# Mutating a helical minibinder against CheW

An arginine interrupts a run of leucines on a helix of the Comamonas chemotaxis protein CheW, placing a positive charge beside a hydrophobic surface. This site was the target of a 64-residue, two-helix minibinder. All structures and effects on binding described here were computed rather than measured, and may be mistaken.

Target sequence: MAERETLKDVQLRLLARLQAASAENVAVASWLAVECADLRLLLPLTQAGEIFSWSGTQPVPHARPWFLGVANLRGVLAGVIDLAMLLGAPVQARSEQALSECALVTMGAALEVNAALLIDRFAGLRGAQDFVATQPPAPDALPCMRAVQINARDEHWQILDLQTLAQDAAFLNIGA

Starting binder sequence: SEIARKRRLIEEYTRQMEEILDILEENPGFSGEIRRRYLKRARALMRKISKLIKEVLEMEAALQ

Predicted structure:
């Protein structure tokens, strides 16, 4: 007697293959490209989570200016961080209209922190093949700042290590 | 019947998804753009399959 695959078995098998193919895509495309104010940033795909539209936050008194508050993102309560401000870009607090045009990228589950990063725009996926040169981080770069990738148009894209960012209490100290 | 129709759709979408997954697995050297296009299609099919499977299982349970 032949045993047939159930509908749940089909679903799980296809999901496993899709996850494996997605991991292979991560090997080919290594980064999520984002723009924050004047910053062009590369977030490792293995460290970035889900993407959400801005929907507001619950403010927290006495928080640093770069901590915008707390939001419910698909049932998970996350601290929302203005990435440009956190990294020291010379930006003022964003207006409500400016925020409405922003997006959020959650920090990946493996980082074990419930945080989402506010970004201005997604610029797509990038892999090593999209760049023609690599520079080491600047001498005064923050601990989370890794190599700088340079494309054929001479645009400089700063790689961020989100694991380091998640672990650095000085950068995630919100006054709580 | 409606269940039979949805099961045939599941089979058809599964065949399409397996073809895409076969292509991705056979071509590890695809550029990121090409690979992303295939993954986008595969994810869309997975959503359709998952929705149909949920509907069929709910309909079959209701016949108890």
């Amino acid at each position: 007697m032949a045993e047939r695959e159930t509908l749940k078995d089909v679903q799980l098998r296809l999901l496993a293959r899709l996850q494996a193919a997605s991991a292979e895509n991560v090997a080919v495309a290594s980064w999520l490209a984002v723009e924050c104010a004047d910053l062009r940033l590369l977030l490792p795909l293995t460290q970035a989570g889900e993407i959400f539209s801005w929907s507001g936050t619950q403010p927290v008194p006495h928080a640093r200016p770069w901590f915008l508050g707390v939001a419910n993102l698909r049932g998970v309560l996350a601290g929302v961080i203005d990435l440009a401000m956190l990294l020291g870009a010379p930006v003022q607090a964003r207006s409500e209209q400016a925020l409405s045009e922003c997006a959020l990228v959650t920090m990946g589950a493996a980082l074990e922190v419930n945080a989402a990063l506010l970004i201005d725009r997604f610029a797509g996926l990038r892999g090593a093949q999209d760049f023609v040169a690599t520079q080491p981080p600047a001498p005064d770069a923050l601990p989370c700042m890794r190599a700088v990738q340079i494309n054929a148009r001479d645009e400089h894209w700063q790689i961020l290590d989100l694991q380091t960012l998640a672990q650095d209490a000085a950068f995630l100290n919100i006054g709580a | 019947s409606e269940i039979a129709r949805k099961r045939r759709l599941i089979e058809e979408y599964t065949r399409q998804m397996e073809e895409i997954l076969d292509i991705l697995e056979e071509n590890p050297g695809f550029s990121g753009e090409i690979r992303r296009r295939y993954l986008k299609r595969a994810r869309a099919l997975m959503r359709k399959i998952s929705k149909l499977i949920k509907e069929v299982l709910e309909m079959e349970a209701a016949l108890q």

In the starting model, the binder's first helix lay along target L7, L14 and L18 and formed salt bridges with target R13 and R17. Its second helix ran back from target N25 to L7. In each round, a script applied mutations to the best design so far.

## Round 1: E25K+R35E+R36D+I49R

With E25K+R35E+R36D+I49R, the binder was predicted to rank below the starting design, which was retained. Binder E25 and R35 had formed salt bridges with target R17 and E24, respectively, while binder I49 grazed target L14 and binder R36 had no stable partner. The variant could not be placed reliably. Reversing the charges may have turned both bridges repulsive, although no single mutation could be blamed.

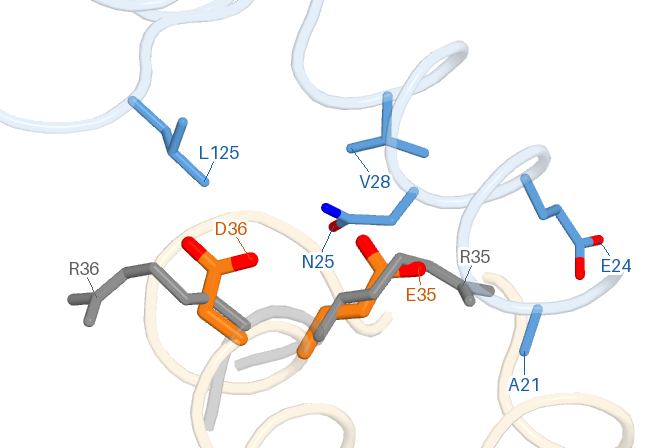
R35E+R36D laid onto the earlier pose near target E24, N25 and V28, with old side chains gray, new ones orange and target residues blue. Only one of the repeated predictions is pictured each time, with dashes for its possible hydrogen bonds; the description keeps to bonds found in a majority of the models.

## Round 2: T14A+E18S+K40W+M46W

Introducing T14A+E18S+K40W+M46W greatly raised predicted binding, and all four mutations were carried forward. On the binder's second helix, M46 had rested against target Q11, L14, L15 and L18. The larger W46 hydrogen-bonded to the backbone of target Q11 and reached from that helix to strand residues F122, A123 and G124. Binder W40 met target Q129, where lysine had found no partner, and binder R43 gained a salt bridge with target D130.

On the first helix, the smaller A14 and S18 gave up packing against target L14 and a salt bridge with target R13, keeping only light contacts. The broad tryptophan ring spanning helix and strand was a plausible source of the gain, but it was not tested alone.

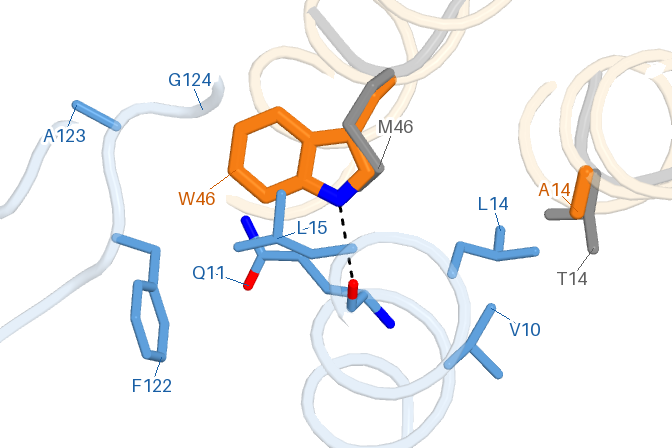
M46W+T14A, with the old binder laid onto the new pose, near target Q11, L14, L15 and F122.

## Round 3: I10M+A14G+E25K+A42E

The I10M+A14G+E25K+A42E variant was predicted to be far less able to bind and was discarded. Binder I10 had packed against target L7, and binder E25 had paired with target R17; the two alanines had brushed target L14 and L18. No dependable pose emerged. Glycine may have loosened the first helix, while glutamate beside a leucine and lysine beside an arginine were also likely mismatches.

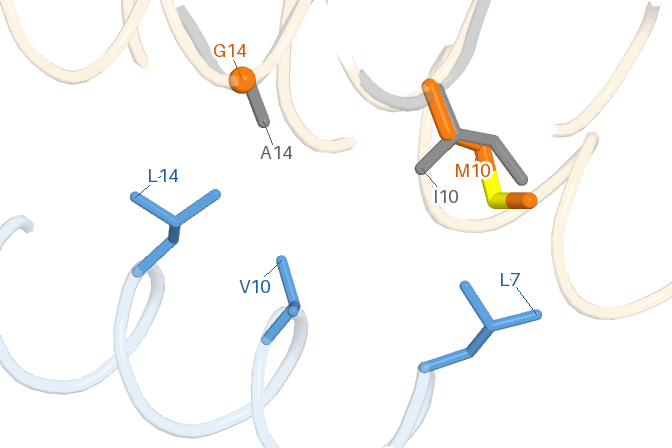
I10M+A14G laid onto the earlier pose beside target L7, V10 and L14.

## Round 4: L21F+L24I+E25N+R35K

With L21F+L24I+E25N+R35K, the binder ranked far below the best design so far in predicted binding and was dropped. Binder L21 had lain against target R17 and L18, beside the salt bridge from binder E25. Target A21 had received a light touch from binder L24 and a backbone hydrogen bond from binder R35. The variant's position was uncertain, so crowding by the phenylalanine remained only a possibility.

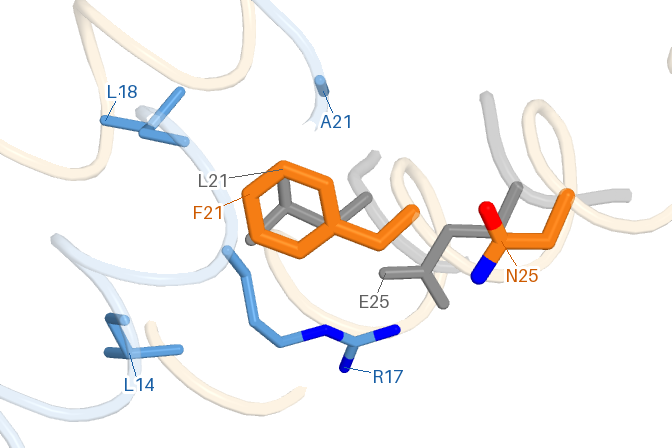
L21F+E25N near target L14, R17, L18 and A21.

## Round 5: M17L+I20V

Introducing M17L+I20V sharply lowered predicted binding, and the pair was not adopted. On the binder's first helix, M17 had covered target L14 and L18, whereas I20 made no lasting contact. The variant had no trustworthy pose. Both mutations preserved hydrophobic character, and the contacts did not explain so large a loss.

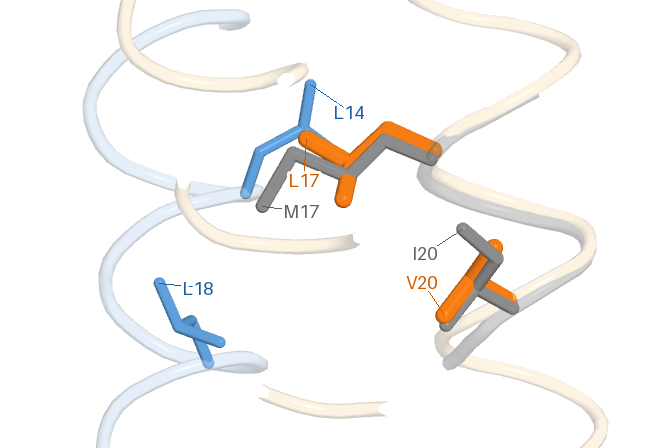
M17L+I20V laid onto the earlier pose beside target L14 and L18.

## Round 6: D22E+E25D

The D22E+E25D variant was predicted to be better able to bind and became the best design so far. Both original acids, late in the binder's first helix, had formed salt bridges with target R17. Afterwards the longer E22 only grazed that arginine, and the shorter D25 had no stable contact. The contacts did not account for the gain, but they suggested that these bridges were dispensable, as can happen when water competes for exposed charges.

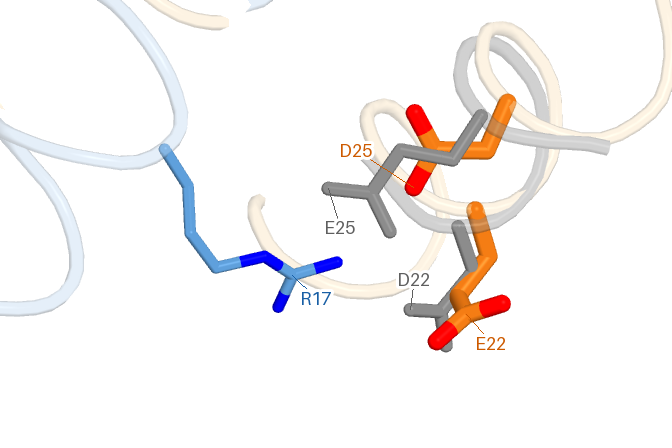
D22E+E25D beside target R17.

## Round 7: A14L+L21K+E22R+R43K

With A14L+L21K+E22R+R43K, the binder was predicted to fall far below the best design so far and was rejected. Binder R43 had packed against target L18 and L125, hydrogen-bonded to the backbone of target V28 and paired with target D130. Lysine kept the charge but lacked arginine's flat array of hydrogen-bond donors. Binder K21 and R22 might also have repelled target R17, and leucine added bulk where alanine had skimmed target L14. No reliable pose distinguished these explanations.

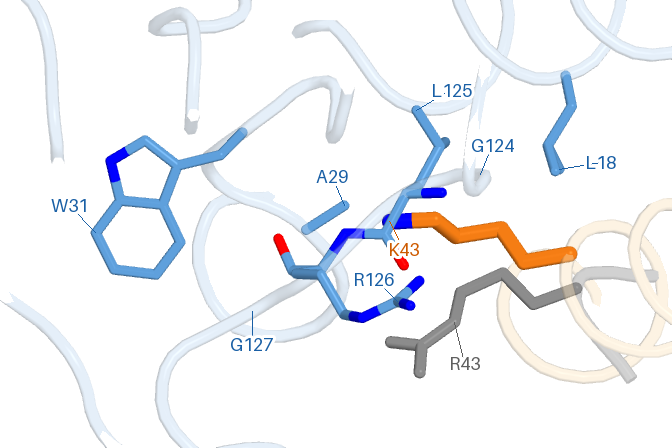
R43K laid onto the earlier pose near target L18, A29, L125 and R126.

## Round 8: W46L+S50I

Introducing W46L+S50I greatly lowered computed binding, so neither mutation was kept. Binder L46 touched target L15 and L18 but lost the tryptophan's reach to the strand and its backbone hydrogen bond. Binder I50 packed against target Q11 and A123 in place of serine's hydrogen bond to Q11. Elsewhere, binder W40 shifted from target Q129 to V28, and binder R47 settled against target R126. The new packing apparently could not replace what was lost.

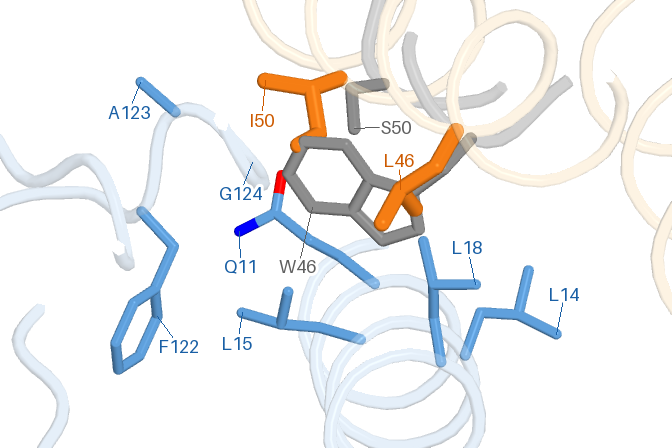
W46L+S50I among target Q11, L15, L18, F122 and A123.

## Round 9: I10L+R43Q

The I10L+R43Q variant was predicted to be about as able to bind as the best design so far, which stayed in place. Binder L10 met target L7 as isoleucine had. Binder Q43 retained target L18 but lost the arginine's contacts with target V28, L125 and D130, while binder R47 gained a hydrogen bond to the backbone of target L125. That bond may have compensated; the salt bridge did not appear essential.

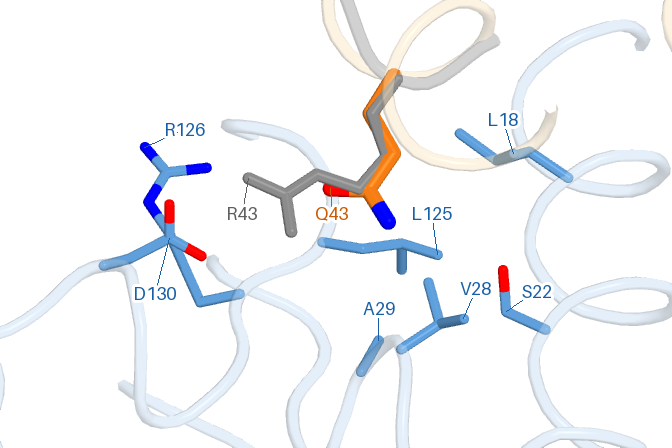
R43Q near target L18, V28, L125 and D130.

## Round 10: R47K+S50A

With R47K+S50A, the binder was expected to rank alongside the best design so far, and the mutations were not taken forward. Binder K47, like the arginine, sat near the similarly charged target R126. Binder A50 lost the hydrogen bond to target Q11 and only brushed it. That bond therefore seemed to matter little, pointing to tryptophan loss or isoleucine bulk as the trouble in round 8.

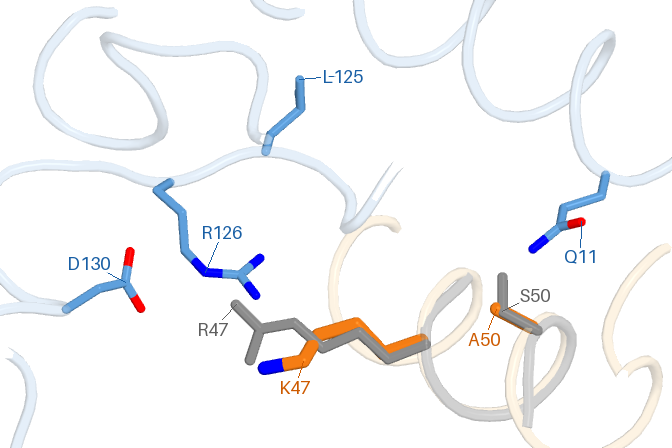
R47K+S50A near target Q11, L125, R126 and D130.

## Round 11: M17L+I20V

Introducing M17L+I20V raised predicted binding this time, and the pair was kept. Binder L17 packed against target L14 without methionine's contact with target L18, and binder V20 remained off the interface. The parent differed from that of round 5 only by D22E+E25D. The contacts did not explain the reversal, which could have reflected either the surrounding sequence or variability in the prediction.

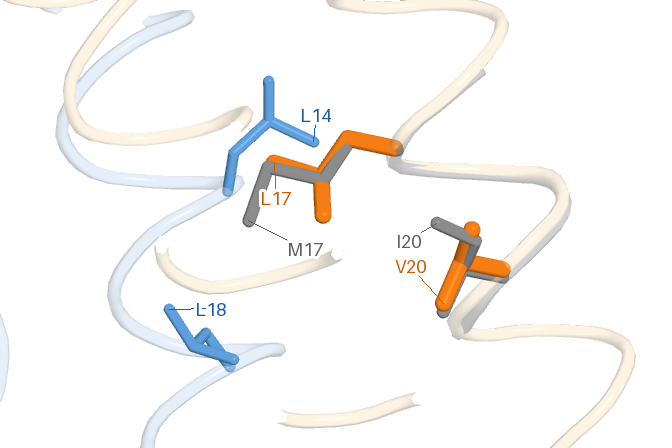
M17L+I20V beside target L14 and L18.

## Round 12: E12R+E22D

The E12R+E22D variant was modelled as far less able to bind and was set aside. Binder position 12 had no steady contact before or after, while binder D22 and D25 both gained salt bridges with target R17. As in round 6, the design with these bridges fared worse than the one without, although an indirect effect of the charge reversal at position 12 could not be excluded.

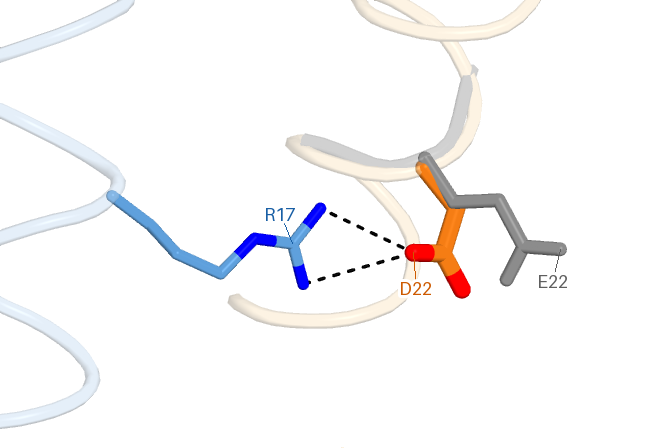
E22D beside target R17, with the old binder laid onto the new pose.

## Round 13: S18E+L21P+L39Y+I53T

With S18E+L21P+L39Y+I53T, the binder was predicted to rank far below the best design so far and was discarded. Binder S18 had hydrogen-bonded to target R17, and binder L21 had packed against target R17 and L18. Binder L39 had covered target A21, S22, N25 and V28, and binder I53 target L7 and Q11. No convincing complex was obtained. Proline probably disturbed the first helix, although changes in size or polarity at the other positions could have contributed.

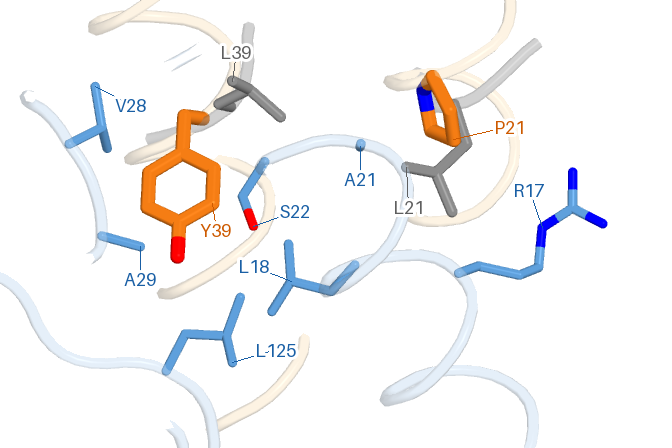
L39Y+L21P near target R17, L18, A21, S22 and V28.

## Round 14: A14I+A42F

Introducing A14I+A42F steeply lowered expected binding, and both alanines were retained. They had lightly touched target L14 and L18, respectively, and the variant could not be positioned with confidence. Light contact need not mean spare room: the larger side chains may have held the binder's helices away from the target or from each other.

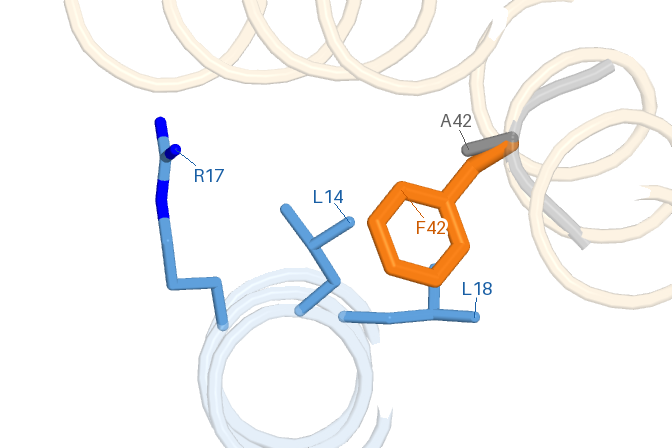
A42F laid onto the earlier pose near target L14, R17 and L18.

## Round 15: R36L+I53A

The R36L+I53A variant was predicted to be much less able to bind and was dropped. Far apart on the binder's second helix, R36 had leaned on target V28, and I53 on target L7 and Q11. The new pose was unresolved. Alanine plausibly removed useful hydrophobic packing at one end of the interface, but its effect was not separated from that of R36L.

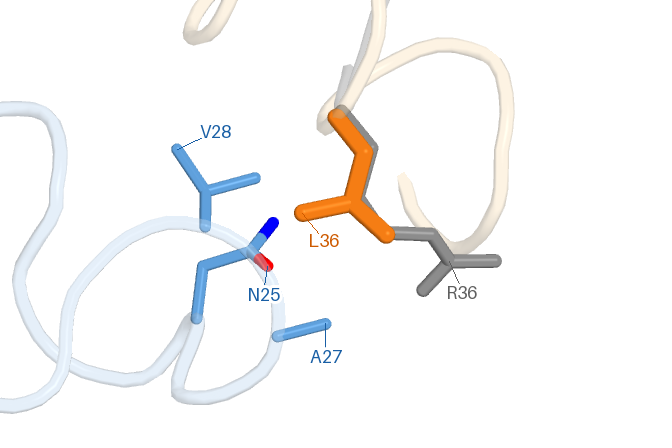
R36L laid onto the earlier pose near target N25, A27 and V28.

## Round 16: A14V+S18E+W40K+W46M

With A14V+S18E+W40K+W46M, the binder stood far below the best design so far in predicted binding and was rejected. Binder W46 had linked the target's helix and strand, binder W40 had met target V28 and Q129, and binder S18 had bonded to target R17. Valine also restored threonine-like bulk near target L14. The variant, which found no reliable pose, largely undid round 2 and so supported those mutations as a group.

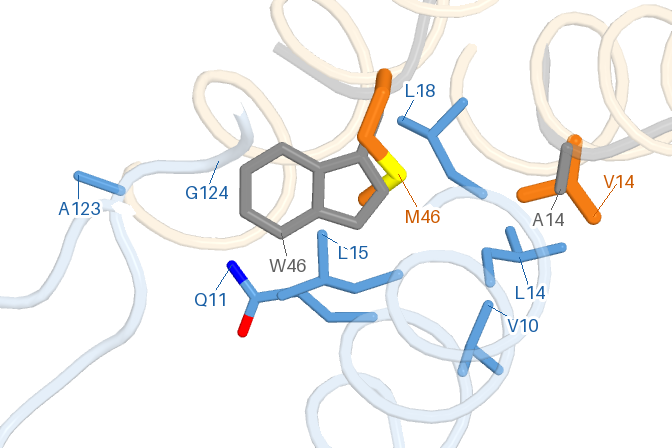
W46M+A14V laid onto the earlier pose near target Q11, L14, L18 and A123.

## Round 17: L21N+R36T+W46S+I53H

Introducing L21N+R36T+W46S+I53H greatly lowered predicted binding, and the variant was not kept. The binder adopted a different pose. Its N21 bonded to the backbone of target L125, its H53 packed against target V26 and V28, and its T36 and S46 made only glancing contacts, including target F122 and L45, respectively. Replacing three hydrophobic side chains with polar ones probably removed much of what had held it along the target helix.

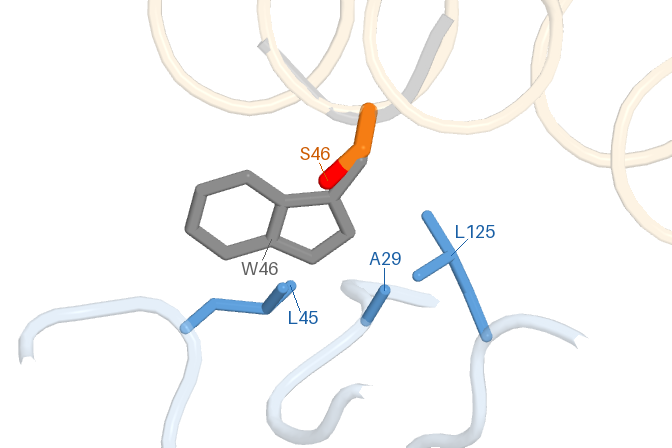
W46S near target A29, L45 and L125, with the old binder laid onto the new pose.

## Round 18: E19R+G32E+R37K+A44F

The E19R+G32E+R37K+A44F variant was predicted to be better able to bind, and all four mutations were adopted. Binder E32 newly brushed target N25, while the other three positions had no stable target contact before or after. Replacing glycine may have steadied the second helix, but the contacts alone offered little explanation.

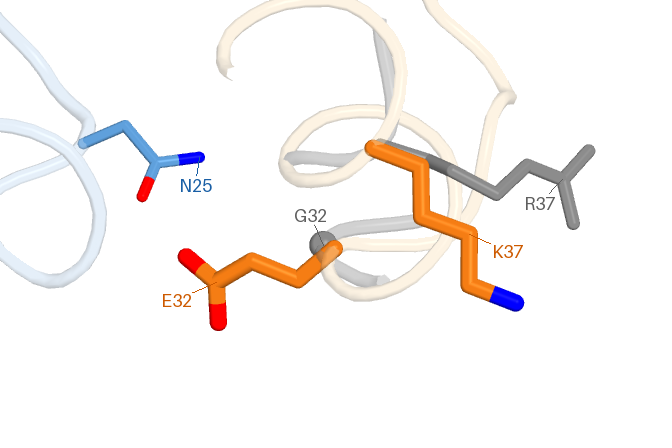
G32E+R37K shown with target N25.

## Round 19: E32K+R36Q+L39I+R47K

With E32K+R36Q+L39I+R47K, the binder was predicted to rank below the best design so far, which was retained. Binder K32 still grazed target N25, and binder Q36 still met target V28. Binder I39 exchanged target A21 for S22. Binder K47 no longer lay near target R126, but binder R43 now did. Altered packing or this new repulsion might have caused the decline.

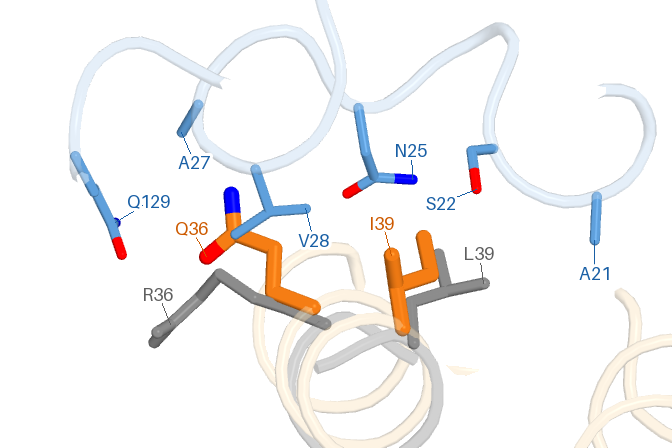
L39I+R36Q near target A21, S22, N25 and V28.

## What the predictions favored

The best design overall came from round 18 and was predicted to bind far better than the start, with a confidently modelled interface. It combined the mutations of rounds 2, 6, 11 and 18.

Final binder sequence: SEIARKRRLIEEYARQLSRVLEILDENPGFSEEIRRKYLWRARFLWRKISKLIKEVLEMEAALQ

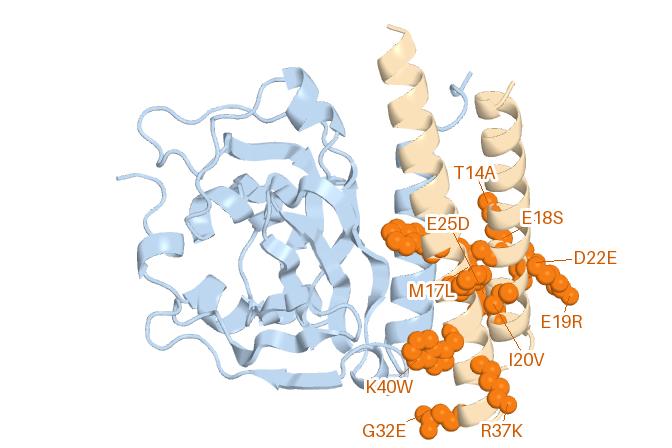
The whole final complex, with the target pale blue, the binder pale orange and side chains that differ from the start as orange spheres.

The predictions favored a large aromatic side chain at binder position 46, where tryptophan joined target Q11, L14, L15 and L18 to the strand at F122 to G124. Every variant that removed it fared far worse, though always alongside other mutations. Around it, the favored binder placed aliphatic side chains along the target: I10, I53 and V56 against target L7, L17 against target L14, L21 against target R17, and L39 against target A21, N25 and V28. It also kept W40 against target Q129 and small residues at its own positions 14, 18 and 42.

Polar contacts appeared more negotiable. Paired mutations tolerated glutamine at binder position 43 and alanine at 50, and salt bridges to target R17 brought no consistent benefit. The predictions argued against combinations that added bulk at binder positions 14 and 42, put glycine or proline within the first helix, faced target R17 with positive charge, or made the main hydrophobic contacts small or polar.